The surface that this antibody Fv covers is a mostly helical patch of a bacterial DUF6922 domain-containing protein, where aromatic side chains lie among acidic and basic ones.

Target sequence: MGNSEDKLKLNKQKVFRINWNFTEKVSIPGSFKDYLWEYKDFAPLEILIKRVLQYGNFEEIKEIFELYPDETFQIALKYPDIRRGVKFWIKKWKGSTI

Starting design: VH: EVQLVESGGGLVQPGGSLRLSCAASGFTLSDYWMHWVRQAPGKGLEWVASIHAKVSKIYYADSVKGRFTISADTSKNTAYLQMNSLRAEDTAVYYCARSGYKSYDIILAYWGQGTLVTVSS VL: DIQMTQSPSSLSASVGDRVTITCRASQSIYIDLAWYQQKPGKAPKLLIYSADELQSGVPSRFSGSRSGTDFTLTISSLQPEDFATYYCQQEFNYPVTFGQGTKVEIK

Every structure and binding outcome here comes from computer prediction, and nothing is measured in the laboratory. Numbering is sequential along each chain. Antibody residues and swaps are marked VH or VL, while unmarked residues belong to the target. Each step alters the template, meaning the best design up to that point.

The first step is VH A53S/K57R, in CDR-H2. The alanine has no steady contact, while the lysine rests against Y35 and forms a salt bridge with E60. The pair is predicted to improve binding and becomes the template. The pose shifts, and the arginine pairs with D34 and hydrogen-bonds to Y35 and the S31 backbone. Its broad guanidinium group, able to serve several partners, probably matters more than the serine, which stays out of contact.

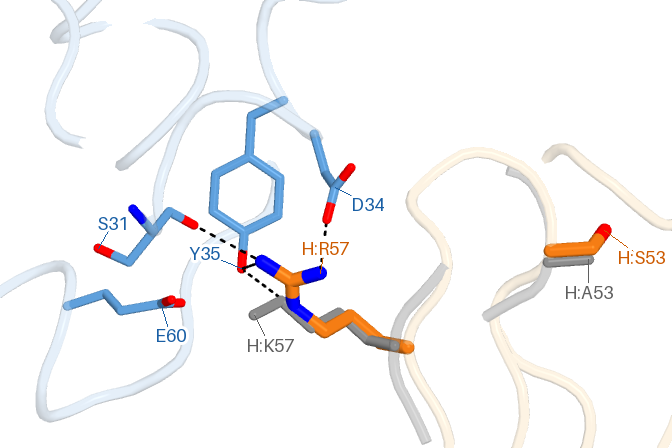
VH A53S/K57R near S31, D34, Y35 and E60, with old side chains gray, new ones orange and target residues blue. Each close-up shows one of several predicted models, with close polar atoms joined by dashes; a bond that most other predictions lack is treated as absent in the text.

VL I31S/S50P replaces an isoleucine lying against R84, G85 and F88, and a serine with a backbone hydrogen bond to R84. It scores far below the template. No reliable pose emerges, so explanations are tentative: serine offers less nonpolar surface, and proline constrains the backbone.

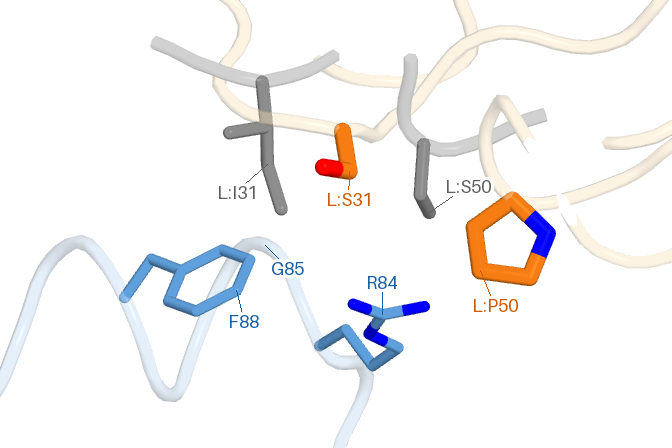
VL I31S/S50P with R84, G85 and F88.

VH S103G/Y104F/L108F alters CDR-H3. The serine touches Q54, and the leucine has no steady contact. The tyrosine lies along Y55, G56 and N57, with backbone hydrogen bonds to Q54 and R83. This design is predicted to bind better, and all three swaps are kept. VH F104 preserves the tyrosine's contacts, so the hydroxyl seems dispensable. The glycine only grazes Q54 and Y55, and VH F108 stays out of contact. Elsewhere, VH R98 gains a salt bridge to E5. Glycine may help the loop settle, but no swap is tested alone.

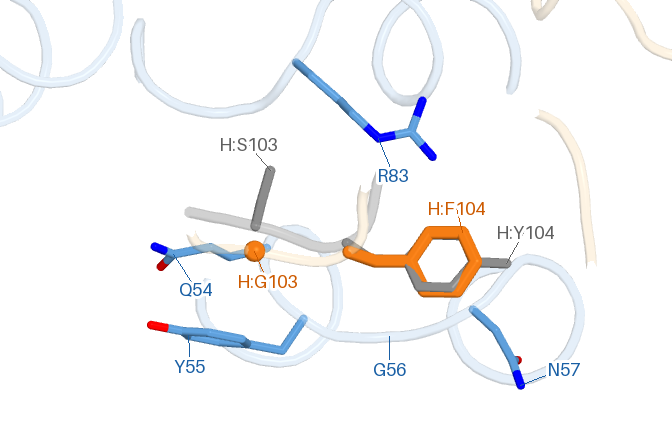
VH S103G/Y104F beside Q54, Y55, G56, N57 and R83.

VH S99D/Y101G changes a serine without steady contacts and a tyrosine that leans on L8. It underperforms badly in silico. Neither new residue engages the target, the pose moves, and the salt bridge to E5 disappears. Removing the ring plausibly costs the loop a support.

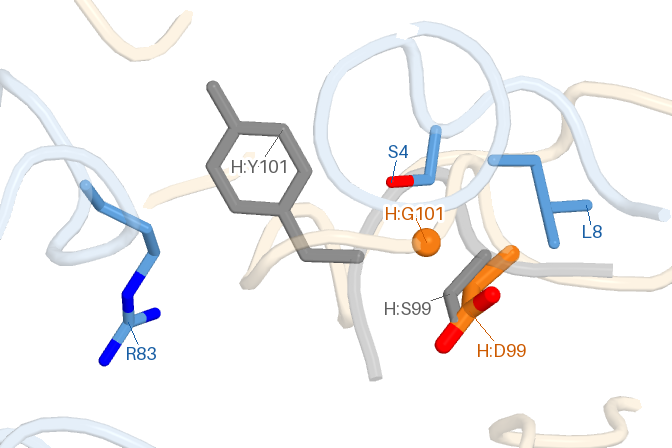
VH S99D/Y101G with S4, L8 and R83.

In VH S99D/D105S, neither original residue has a steady target contact. The pair is predicted to be beneficial and is carried forward. VH S105 now touches R83, VH Y101 gains a hydrogen bond to the R83 backbone, and VH K102 gains a backbone hydrogen bond to Q54. The new aspartate makes no contact, so the benefit may come from loop shape. Its tolerance here also points to the lost tyrosine as the previous step's problem.

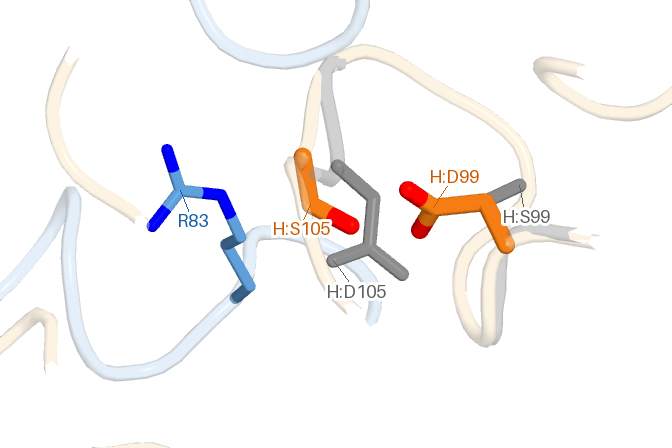
VH S99D/D105S with R83.

Next comes VH Y101L/VL D52W. The tyrosine now nestles against Q54, D81 and R83, hydrogen-bonding to the backbone of the latter two, and the aspartate pairs with R84. The swaps are predicted to impair binding severely. In a shifted pose, leucine reaches only R83 and tryptophan finds no partner. Both sites probably need their polar groups.

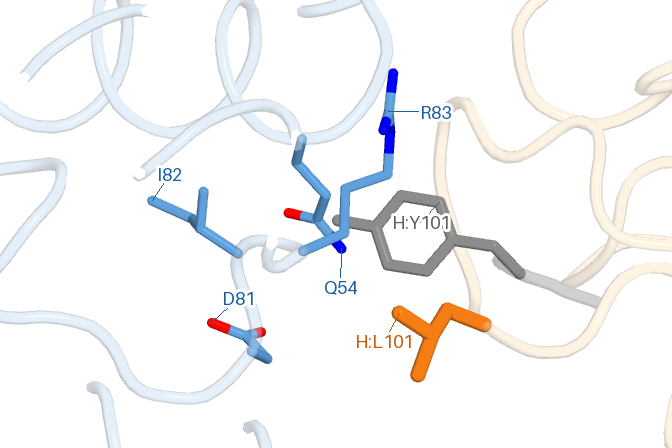
VH Y101L beside Q54, D81, I82 and R83.

VH K54Y/R57W/VL N93H replaces a lysine resting on W37, the arginine that engages S31, D34 and Y35, and an asparagine hydrogen-bonded to E59. The variant is predicted to bind much worse. It cannot be placed with confidence, though losing the arginine's charge is a reasonable suspect.

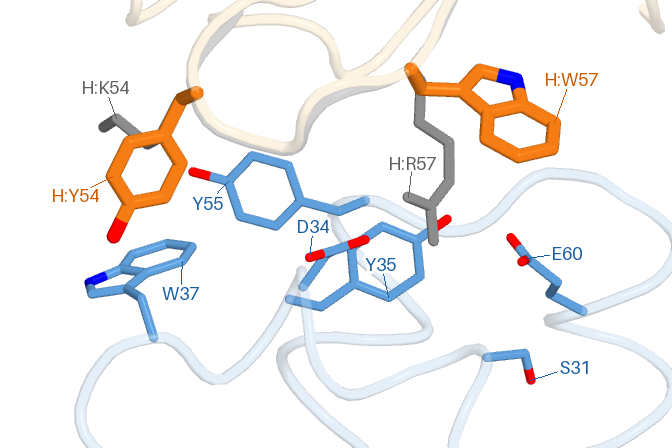
VH K54Y/R57W overlaid on the template's pose, near S31, D34, Y35, W37, Y55 and E60.

With VH G103E/VL F92I, the residues changed are the glycine skimming Q54 and Y55 and a phenylalanine against F58 and W89. The result scores well below the template. Isoleucine keeps the same partners and glutamate touches Q54, but VH Y101 and VH K102 lose their hydrogen bonds. A side chain in place of the glycine may displace its neighbours.

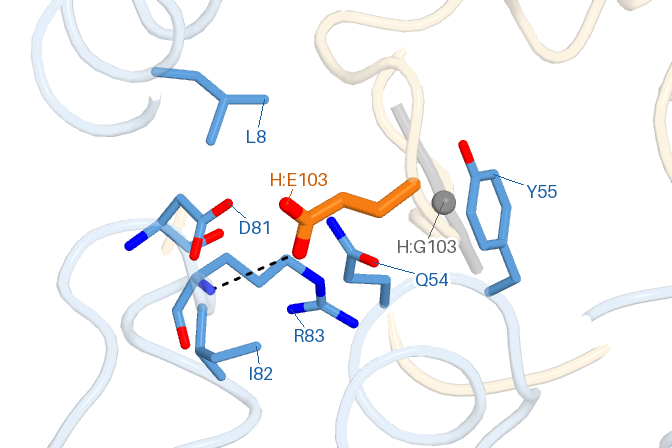
VH G103E among L8, Q54, Y55, D81, I82 and R83.

VH Y59F/G103Y/VL Y30L changes that glycine and two tyrosines. VH Y59 hydrogen-bonds to N57, while VL Y30 sits against F58, F88, W89 and K92 and hydrogen-bonds to W93. The combination is predicted to be strongly deleterious. The bonds to N57 and W93 vanish, and leucine no longer reaches F58. The new VH Y103 touches Q54 and Y55, but VH K102 loses its bond. Any of these losses could contribute.

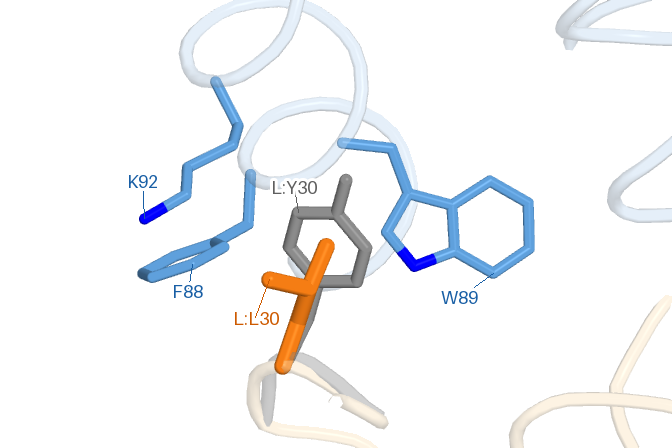
VL Y30L against F88, W89 and K92, with the old binder overlaid on the new pose.

VH Y101F/VL D52L revisits the tyrosine bonded to D81 and R83 and the aspartate paired with R84. It underperforms in silico. Phenylalanine retains only the R83 contact, and leucine has none. The setback is smaller than with the earlier swaps here, perhaps because a ring remains, but a ring cannot replace the hydroxyl's bonding.

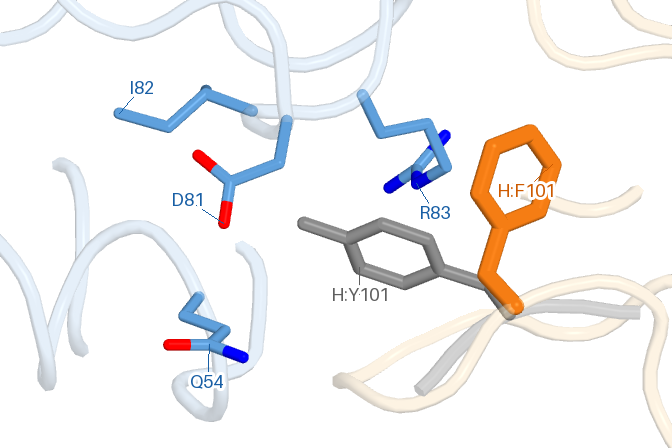
VH Y101F near Q54, D81, I82 and R83.

VH Y59H/Y101E/VL N93E replaces the hydrogen-bond partners of N57, of D81 and R83, and of E59, respectively. This is predicted to impair binding greatly. None of the new residues holds a steady contact. The glutamates may be repelled by the acidic D81 and E59.

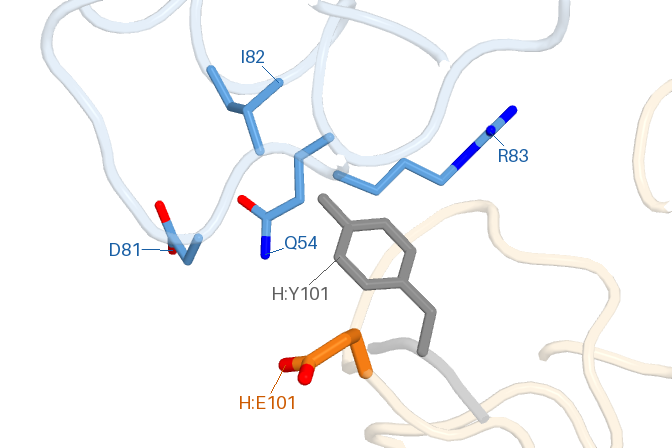
VH Y101E with Q54, D81, I82 and R83.

VH R57H/G103S exchanges the arginine at S31, D34 and Y35 and returns the glycine near Q54 and Y55 to serine. The design is predicted to bind far worse. Histidine, shorter and mostly uncharged, holds only Y35. Serine touches Q54, and VH Y101 and VH K102 again lose their hydrogen bonds, consistent with crowding in the loop.

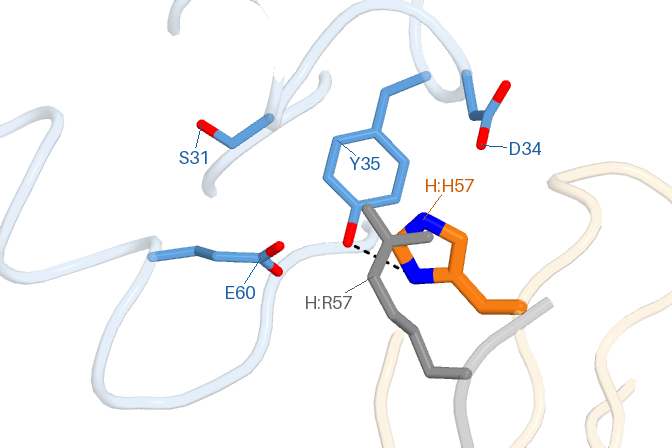
VH R57H near S31, D34, Y35 and E60.

VH R57Y/K102R alters the same arginine and the lysine with a backbone bond to Q54. It scores far below the template. The model gives no trustworthy pose, but tyrosine, like tryptophan, could not form the salt bridge to D34.

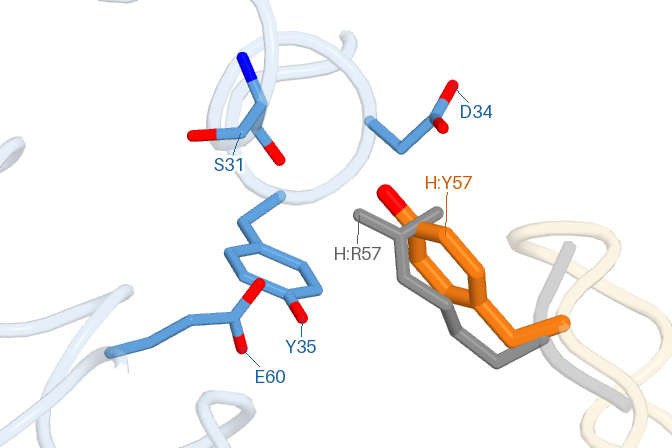
VH R57Y superimposed on the template's pose, with S31, D34, Y35 and E60.

In VH K54V/VL N93P, the outgoing lysine touches W37 and the asparagine bonds to E59. The predicted effect is heavily deleterious. Valine still meets W37, whereas proline merely brushes E59, and VH K102 loses its bond. Proline's inability to donate a hydrogen bond may be responsible.

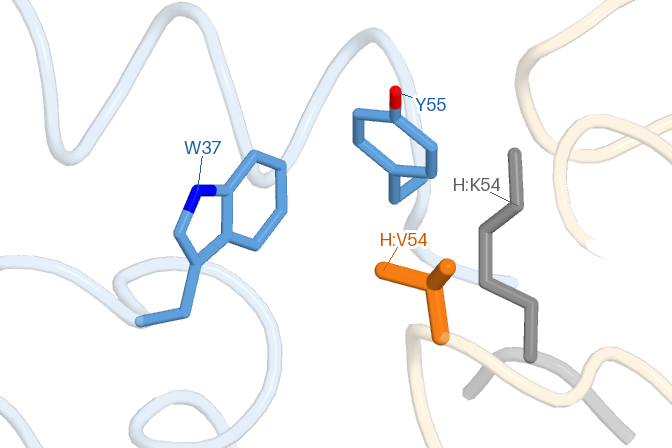
VH K54V beside W37 and Y55.

VH G103A/F104V changes the glycine near Q54 and Y55 and the ring spanning Y55, G56 and N57. It underperforms by a wide margin in silico. Valine keeps the backbone bonds but misses G56 and N57, alanine touches Q54, and VH Y101 loses its hydrogen bonds. Both the shorter reach and the added methyl could hurt.

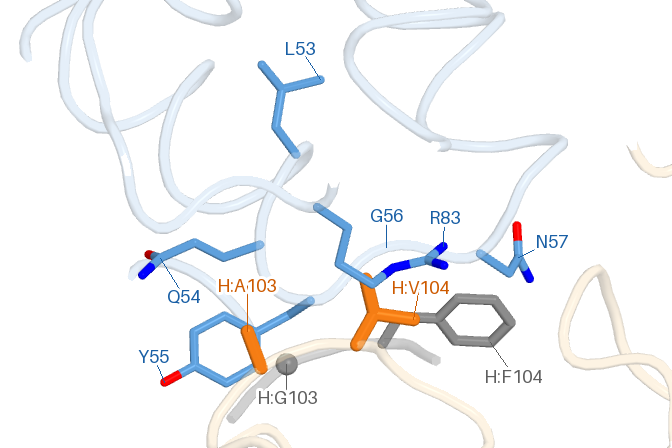
VH G103A/F104V with L53, Q54, Y55, G56, N57 and R83.

VH K54W/V55F/VL S50H enlarges the lysine on W37, a valine against Y35 and Y55, and the serine bonded to R84. The change is predicted to be roughly neutral, and the template stays. Tryptophan keeps W37, phenylalanine adds D34 and W37, and histidine adds R83 while preserving the backbone bond. However, VH R57 gives up S31 and D34 and pairs with E60, which may cancel the extra packing.

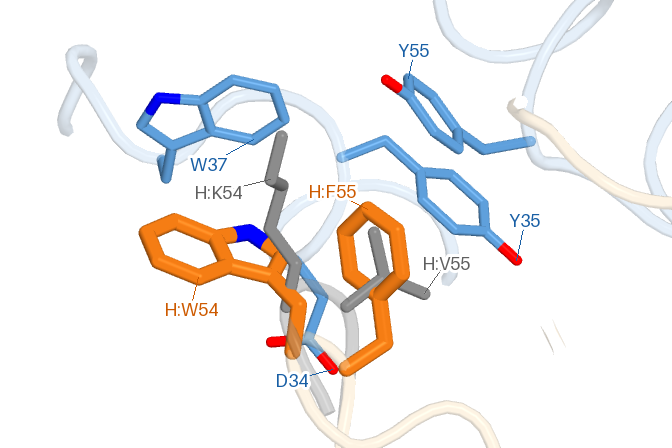
VH K54W/V55F near D34, Y35, W37 and Y55.

VH S105R/VL Y30H replaces the serine touching R83 and the tyrosine lodged among F58, F88, W89, K92 and W93. The pair is predicted to bind much worse. Arginine brings a positive charge close to R83, and histidine contacts only W89. Repulsion and lost aromatic packing are both plausible causes.

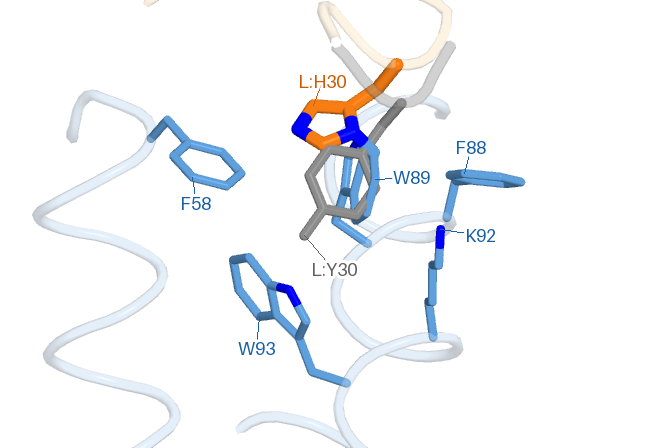
VL Y30H with F58, F88, W89, K92 and W93.

The best design overall is the template from the fifth step, which carries VH A53S/K57R/S99D/S103G/Y104F/D105S/L108F and an unchanged VL. It is predicted to bind far better than the start, with a confidently modelled interface.

Final design: VH: EVQLVESGGGLVQPGGSLRLSCAASGFTLSDYWMHWVRQAPGKGLEWVASIHSKVSRIYYADSVKGRFTISADTSKNTAYLQMNSLRAEDTAVYYCARDGYKGFSIIFAYWGQGTLVTVSS VL: DIQMTQSPSSLSASVGDRVTITCRASQSIYIDLAWYQQKPGKAPKLLIYSADELQSGVPSRFSGSRSGTDFTLTISSLQPEDFATYYCQQEFNYPVTFGQGTKVEIK

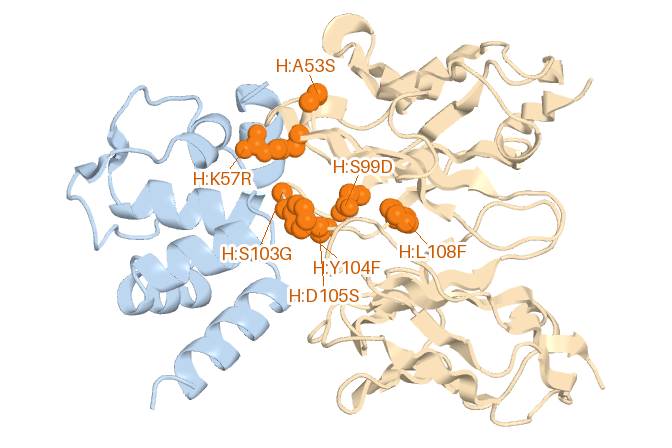
The final complex, with the target pale blue, the binder pale orange and side chains that differ from the start as orange spheres.

Because the swaps come in groups, the preferences at single positions are inferences. The predictions favor arginine at VH 57 for S31, D34 and Y35. In CDR-H3 they favor tyrosine at VH 101 for the D81 and R83 backbone, glycine at VH 103, an aromatic ring at VH 104 along Y55 to N57, and a small, uncharged residue at VH 105 beside R83.

The patch around F58, F88 and W89 appears to suit the large nonpolar side chains of VL Y30, VL I31 and VL F92. The basic R83 and R84 are met by the acidic VL D32, VL D52 and VL E53, while VH Y59 and VL N93 supply hydrogen bonds to N57 and E59. Extra bulk at VH 54, VH 55 and VL 50 is tolerated without predicted gain. The predictions argue against crowding VH 103, removing those polar partners, putting proline at VL 50 or VL 93, and placing like charges together.